Q: The target is the FKBP-type PPIase domain of trigger factor from Chlorobium phaeobacteroides: TDTVIGDVEKLDAAGEPEEGGKTENHHFNLEYLPEDNPFRISLEGAKAGETVNVATTQKDPNTPVVSYRITVKEVKRLELP

The starting minibinder is: SNMSPAQIELYARIVQQLLLNEPDKDAEKAVDRANKAADNGASPKELVRLFRDVYDKVKKAGRTKARKVLEQMFAAQ

Modelled complex:
Amino acid sequence: TDTVIGDVEKLDAAGEPEEGGKTENHHFNLEYLPEDNPFRISLEGAKAGETVNVATTQKDPNTPVVSYRITVKEVKRLELP
Amino acid sequence: SNMSPAQIELYARIVQQLLLNEPDKDAEKAVDRANKAADNGASPKELVRLFRDVYDKVKKAGRTKARKVLEQMFAAQ
């Protein structure tokens, strides 16, 4: 299972990056995310240089969806010796 | 630790998504408190303390994936 490293930008309702909402070089350990998790779905199989969009599900349907744009910088495979 | 408010919020969102699959009412309330504090401009120190409460709740409830993500968050401190 891969670790995906990327820059994460929180998006506003217009689909534009929010000021101050960027996380650089975030490490997504995909093994900790279930196969139906929206981050896992978008990042599974992604390659360096790709940009993906992730919309997070809310428990309360009246709460707006929070969306992210992730620019993948590196994909690492961790192998045991 | 170099965690920014944006990174803390991202971890909160990831944990929230994991709790949709592995629900626990106490952990969900703890995440809601942390999210509201972040929206109200709480300091990173306050947010880490609130996320330790989330950690305690997910650990007690046996929510392994959420626990692992929070351990990653704390290790980045």
């Amino acid at each position: 299972t891969d670790t995906v490293i990327g820059d994460v930008e929180k998006l506003d309702a217009a689909g534009e990056p929010e000021e101050g909402g960027k996380t650089e070089n975030h490490h997504f350990n995909l093994e900790y995310l279930p196969e139906d998790n929206p981050f896992r779905i978008s990042l599974e199989g992604a390659k360096a240089g790709e940009t993906v969009n992730v919309a997070t599900t809310q428990k309360d349907p009246n709460t707006p969806v929070v969306s992210y744009r992730i620019t993948v910088k590196e994909v690492k495979r961790l192998e045991l010796p | 630790s170099n965690m920014s408010p944006a990174q803390i919020e991202l971890y909160a969102r990831i944990v929230q998504q994991l709790l949709l699959n592995e629900p626990d009412k106490d952990a969900e309330k703890a995440v809601d408190r942390a999210n509201k504090a972040a929206d109200n401009g709480a300091s990173p120190k306050e947010l880490v303390r609130l996320f330790r409460d989330v950690y305690d709740k997910v650990k007690k409830a046996g929510r392994t994936k959420a626990r692992k993500v929070l351990e990653q968050m704390f290790a980045a401190q």

A: All structures and binding effects here are predictions from modelled interfaces, not measurements.

Q: The binder's Gln72, in helix 4, hydrogen-bonds to target Asn29 and the backbone of target His27. What does Q72H do to the interaction?

A: It is predicted to loosen it. Histidine makes neither bond and only grazes His27, probably because its rigid ring cannot place polar atoms where glutamine's amide does. The starting design remains the incumbent.

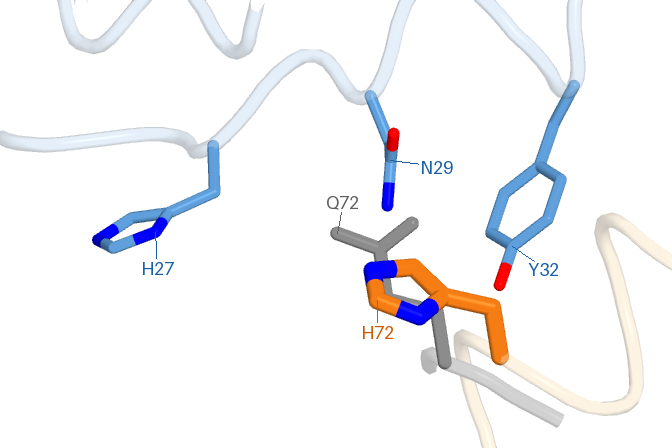
Q72H, with the old side chain in gray, the new one in orange, and target His27, Asn29 and Tyr32 in blue. These views use one predicted model apiece and draw its polar contacts as dashes; a bond that most other predictions lack is treated as absent in the text.

Q: Binder Lys65, also in helix 4, rests against target Tyr32 and Pro34. Is K65N worth making?

A: Probably, yes. A gain in binding is predicted, and this mutant becomes the incumbent. Asn65 touches only Tyr32, so added contact is not the explanation. The site may prefer an uncharged side chain.

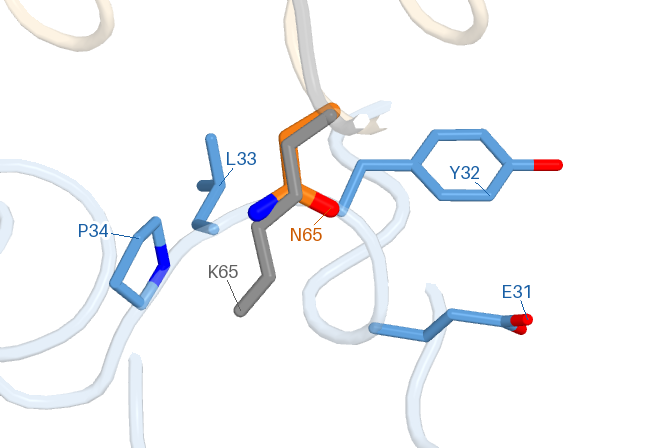
K65N beside target Glu31, Tyr32, Leu33 and Pro34.

Q: Ala76, in the binder's helix 4, has no lasting contact with the target. Is the A76E mutant predicted to bind more strongly?

A: Yes, it is, and the mutation is carried forward with K65N. Glu76 makes no steady contact either, so the contacts leave this gain unexplained.

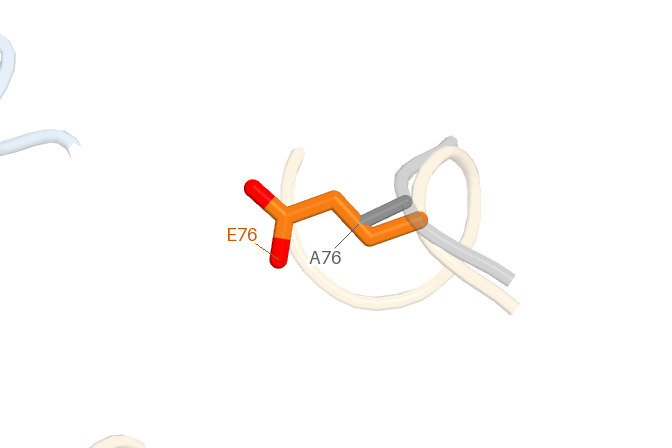
A76E, with no target residue near enough to draw.

Q: Binder Phe51, in helix 3, also lacks a steady partner on the target. How does F51M affect the interaction?

A: The modelled interaction tightens, and F51M joins the incumbent. Met51 stays off the interface, but binder Gln17 picks up a contact with target Thr57, while binder Arg13 loses one with target Thr56. The flexible methionine may let the helices settle differently.

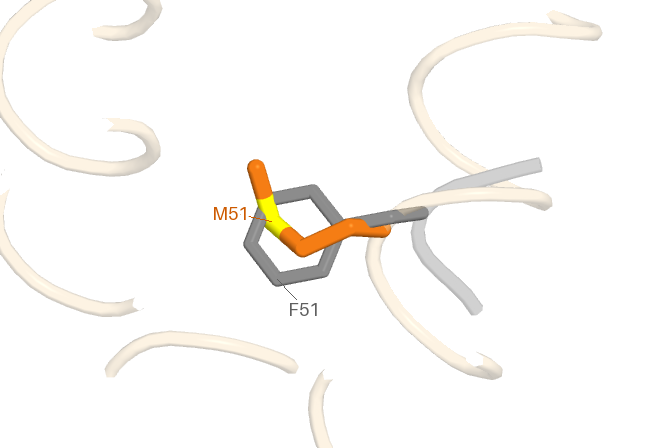
F51M, with no target residue within drawing range.

Q: Binder Leu10, in helix 1, nestles among target Val8, Thr23, His26, Phe39 and Tyr68. Is L10F worthwhile?

A: Not for binding; no change is expected, so leucine stays. Phe10 trades Thr23 for target Phe28, and binder Arg13 gains contact with target Thr56 and a hydrogen bond to target Tyr68. However, the binder's Gln7 loses its backbone hydrogen bond to Thr23, and its Glu9 and Ile14 no longer lie snugly against target Lys10 and Phe28, respectively. The larger ring seems to redistribute contacts without net benefit.

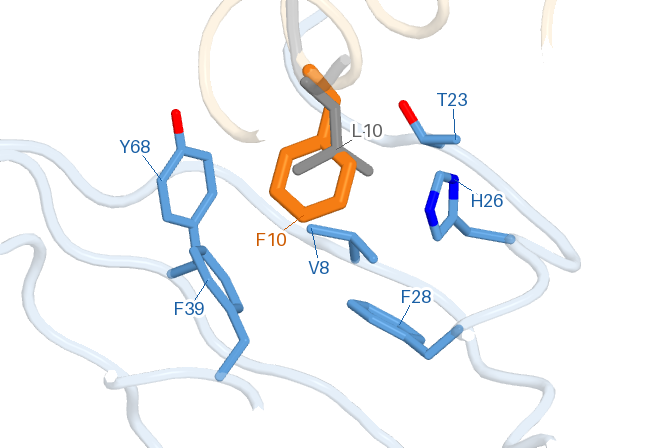
L10F among target Val8, Thr23, His26, Phe28, Phe39 and Tyr68.

Q: Binder Ala6, early in helix 1, touches target Gly21 and makes a backbone hydrogen bond to target Thr23. Is A6L predicted to bind more strongly?

A: No, weaker binding is predicted, and alanine is kept. Leu6 still meets Gly21, but the hydrogen bond disappears, as does binder Leu10's contact with Thr23. The extra bulk probably holds the helix away from this stretch of the target.

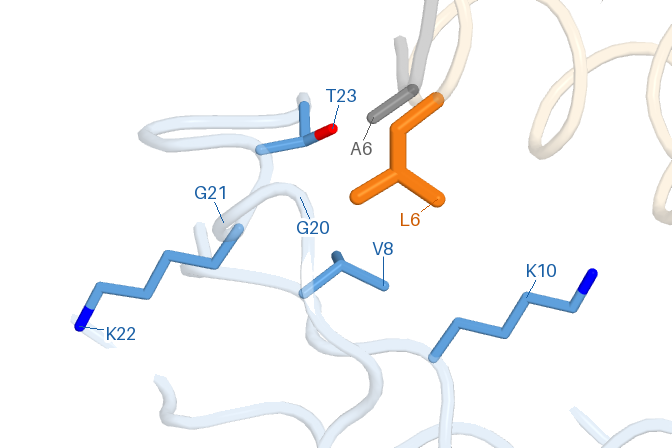
A6L near target Val8, Lys10, Gly20, Gly21, Lys22 and Thr23.

Q: The incumbent's Asn65 leans on target Tyr32. What does N65D do to the interaction?

A: It loosens it in the prediction, so Asn65 stays. Aspartate hardly reaches Tyr32, and binder Asn21 loses touch with target Pro34. Since aspartate and asparagine are almost the same size, the negative charge is the likely cause, perhaps because target Glu31 is nearby.

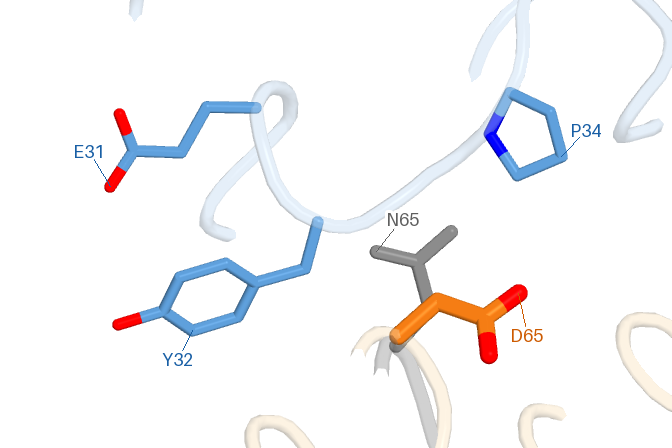
N65D beside target Glu31, Tyr32 and Pro34.

Q: Binder Lys68, in helix 4, also lies against target Tyr32. Is K68I worth trying?

A: Not for affinity, which is expected to stay about level, so lysine remains. Ile68 keeps the contact, but binder Val69 loses its own with Tyr32, and binder Gln72 loses its hydrogen bond to target Asn29. Any benefit from a more hydrophobic neighbor for the ring may be offset by those losses.

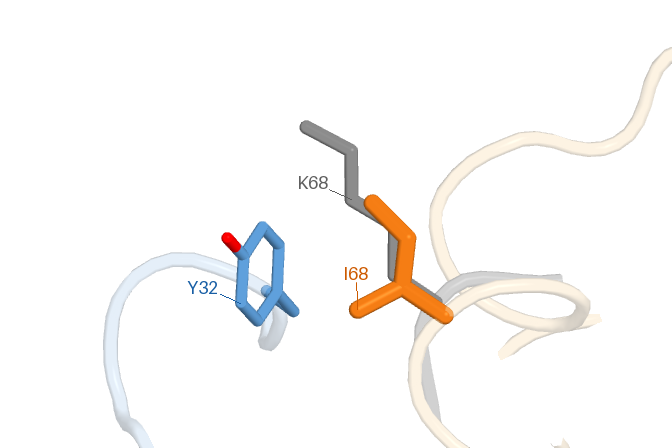
K68I next to target Tyr32.

Q: Binder Leu20, in helix 1, contacts Thr57 and Lys59 in a target loop. Is the L20R mutant predicted to bind more strongly?

A: No, its computed binding is comparable, and it is not adopted. Arg20 stays against Lys59 and hydrogen-bonds to both the backbone and side chain of Thr57. Those bonds may only repay the cost of shedding water and bringing a positive charge near a lysine.

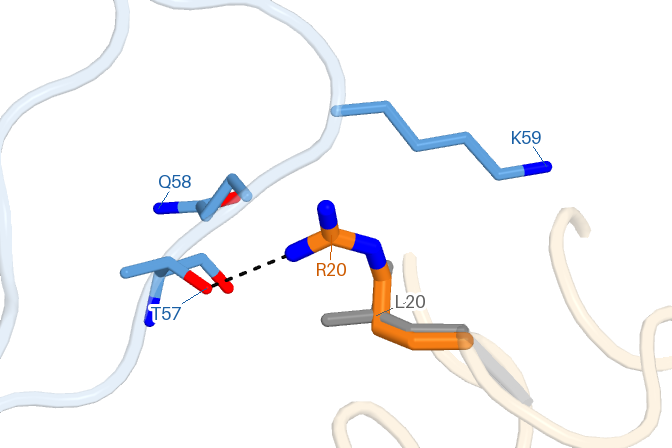
L20R with target Thr57, Gln58 and Lys59.

Q: Next along that helix, binder Asn21 touches target Pro34 and hydrogen-bonds to target Asp36. What effect does N21K have?

A: Nothing notable; the modelled interaction holds, and the incumbent is unchanged. Lys21 leaves Pro34 to lie against Asp36 in a salt bridge, while binder Arg13 regains target Thr56. One polar pairing apparently substitutes for another.

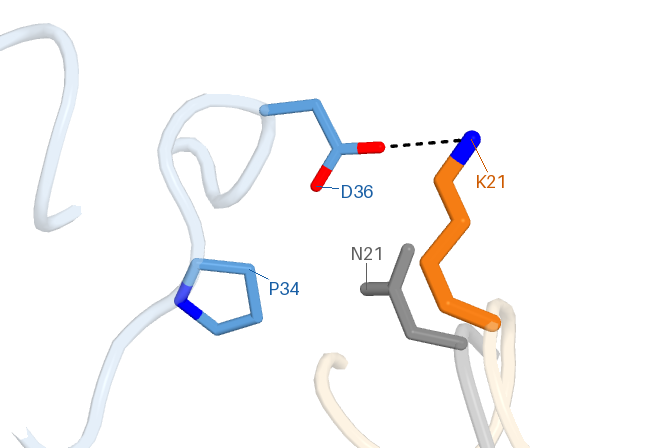
N21K with target Pro34 and Asp36.

Q: Binder Arg13, in helix 1, rests on target Val66 and Tyr68, close to the like charge of target Lys10. Would R13D pay off?

A: Probably not, as binding is predicted to be much the same, so arginine stays. Asp13 removes the like-charge pairing and both touches and hydrogen-bonds to Tyr68. It gives up Val66, though, and binder Leu10 loses target Thr23. The gains and losses plausibly cancel.

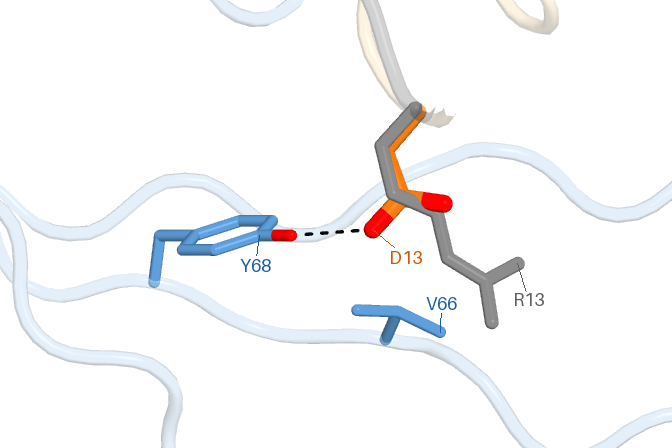
R13D beside target Val66 and Tyr68.

Q: Binder Gln72 still hydrogen-bonds to target Asn29 and the backbone of target His27. Is Q72L predicted to strengthen binding?

A: No, it is predicted to weaken it, and glutamine is retained. Leu72 touches target Asn29 and Tyr32, but its side chain cannot form hydrogen bonds. Histidine and leucine both lose the same bonds and both fare worse, which suggests that those bonds matter more here than nonpolar contact.

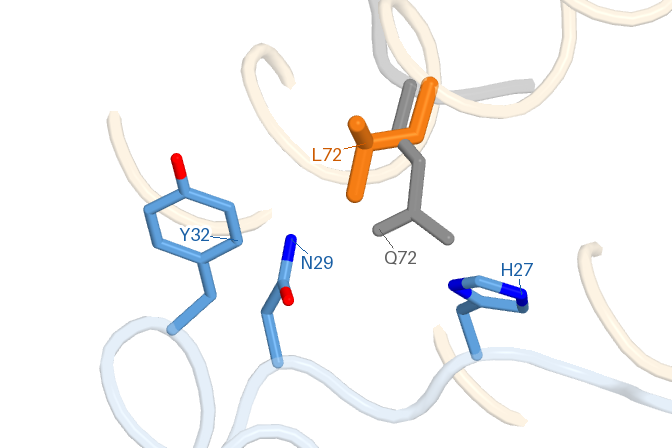
Q72L with target His27, Asn29 and Tyr32.

Q: Target Tyr32 is binder Asn65's only partner. What does N65Y do to the interaction?

A: Little is predicted to change, so Asn65 remains. Tyr65 spreads across target Tyr32, Leu33 and Pro34, yet the broader contact brings no advantage, for reasons the contacts alone don't reveal.

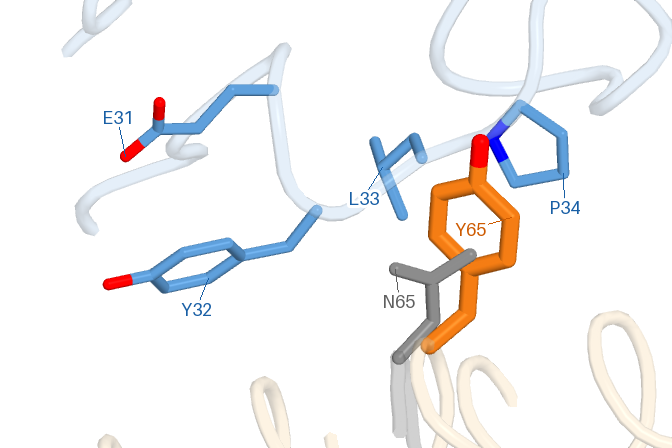
N65Y beside target Glu31, Tyr32, Leu33 and Pro34.

Q: And N65L, which replaces that same asparagine against target Tyr32 with an aliphatic side chain? Is it worth it?

A: Not for binding; no real change is expected, and the incumbent stands. Leu65 meets target Tyr32 and Pro34. Asparagine, tyrosine and leucine come out alike, while lysine and aspartate do worse, so neutrality seems to count for more here than size.

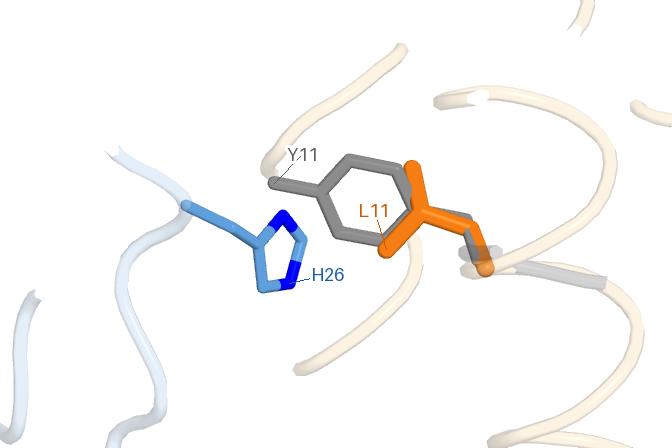
N65L near target Glu31, Tyr32 and Pro34.

Q: Binder Tyr11, in helix 1, lies against His26 on a target strand. Is the Y11L mutant predicted to bind more strongly?

A: No, it is predicted to bind far more weakly, so tyrosine stays. Leu11 still touches His26, but binder Asn21 parts from target Pro34, binder Val69 parts from target Tyr32, and binder Gln72 loses its hydrogen bond to target Asn29. Such scattered losses suggest that the tyrosine helps seat both helix 1 and helix 4 on the target.

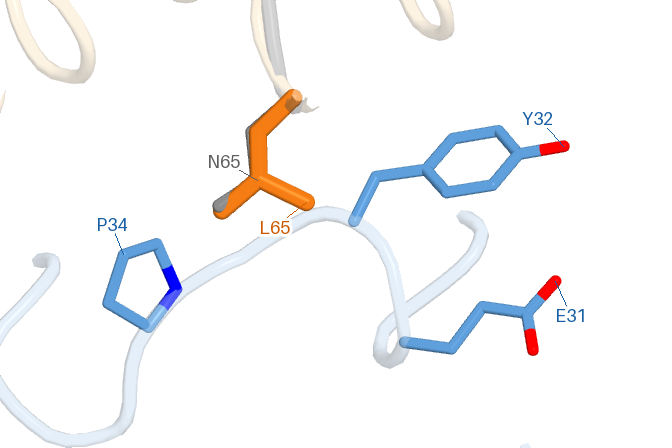
Y11L next to target His26.

Q: Binder Gln7, in helix 1, contacts target Thr23 and makes a backbone hydrogen bond to it. How does Q7Y change the interaction?

A: It loosens the computed interaction, and Gln7 is kept. Tyr7 preserves both the contact and the bond, so the contacts don't account for the drop.

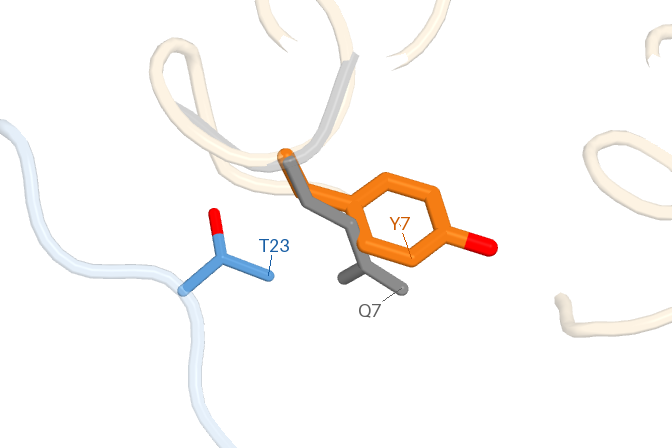
Q7Y next to target Thr23.

Q: Returning to binder Tyr11 and its contact with target His26, is Y11Q worth making?

A: Probably not; binding is predicted to fall, and the mutation is set aside. Gln11 still reaches His26, but binder Gln17 loses target Pro38, and binder Gln72 again loses its bond to target Asn29. Neither a polar nor an aliphatic replacement matches tyrosine, perhaps because its broad, rigid ring supports the surrounding interface.

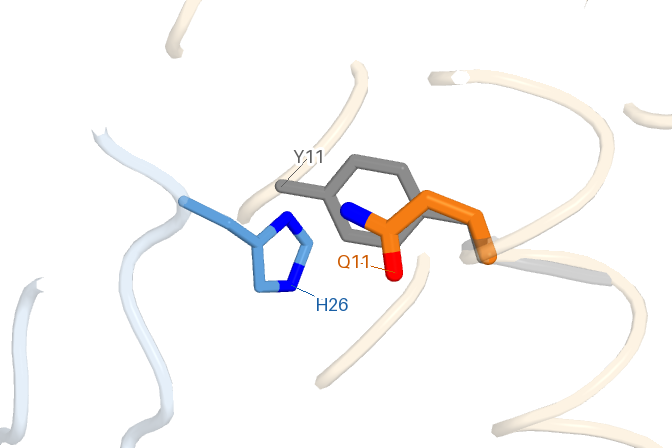
Y11Q beside target His26.

Q: Asn40, in the binder's helix 2, makes no consistent contact with the target. Is N40K predicted to bind more strongly?

A: No, predicted binding is comparable, and asparagine stays. Lys40 finds no steady partner either, so its charge is probably too remote to matter.

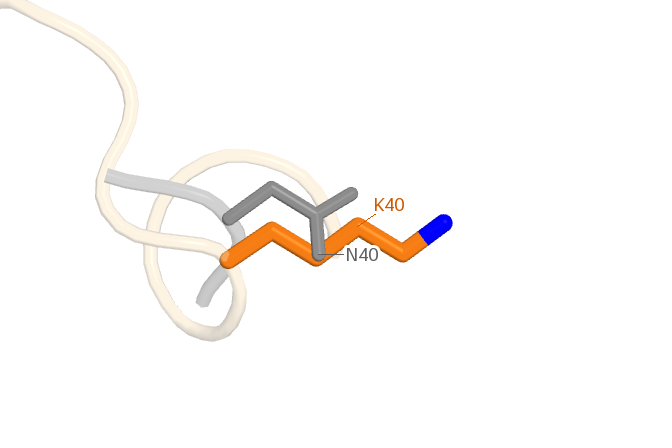
N40K, with no target residue close enough to show.

Q: Which design ranks best overall?

A: The K65N/A76E/F51M mutant, which is predicted to bind far better than the starting design and has a confidently modelled interface. Its sequence is: SNMSPAQIELYARIVQQLLLNEPDKDAEKAVDRANKAADNGASPKELVRLMRDVYDKVKKAGRTNARKVLEQMFAEQ

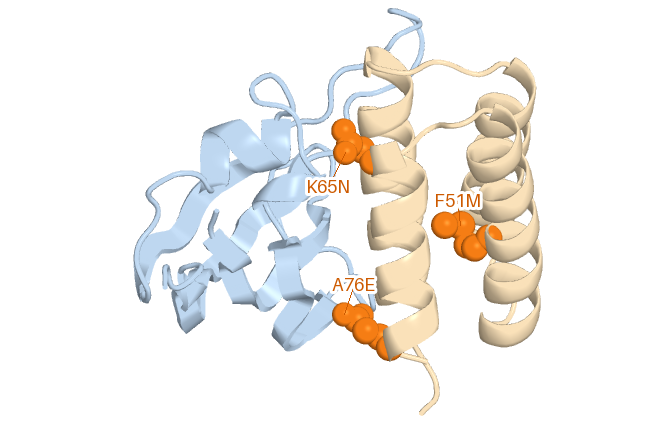
The whole K65N/A76E/F51M complex, with the target in pale blue, the binder in pale orange and the side chains that differ from the start as orange spheres.

Q: What does this target want from a binder?

A: The predictions favor a hydrophobic face on helix 1, bordered by polar contacts. Binder Leu10 and Ile14 cover the patch around target Val8, His26, Phe28, Phe39 and Tyr68, while binder Leu18 meets target Leu33 and Pro34. Binder Gln17 hydrogen-bonds to the backbone of target Thr57, and binder Glu9 and Glu28 form salt bridges with target Lys10 and Lys59, respectively. Of these binder residues only Leu10 is varied, so the roles of the others rest on modelled contacts alone.

The clearest preferences on the binder are for an aromatic tyrosine at 11, a small alanine at 6, glutamine over tyrosine at 7, a hydrogen-bonding glutamine at 72 and an uncharged residue at 65. Met51 and Glu76 are favored too, despite having no steady contact with the target. Positions 10, 13, 20, 21, 40 and 68 tolerate the replacements tried without gain, even when a new hydrogen bond or salt bridge appears. The predictions argue against bulk at 6, charge at 65, losing the amide at 72 and, above all, giving up the tyrosine at 11.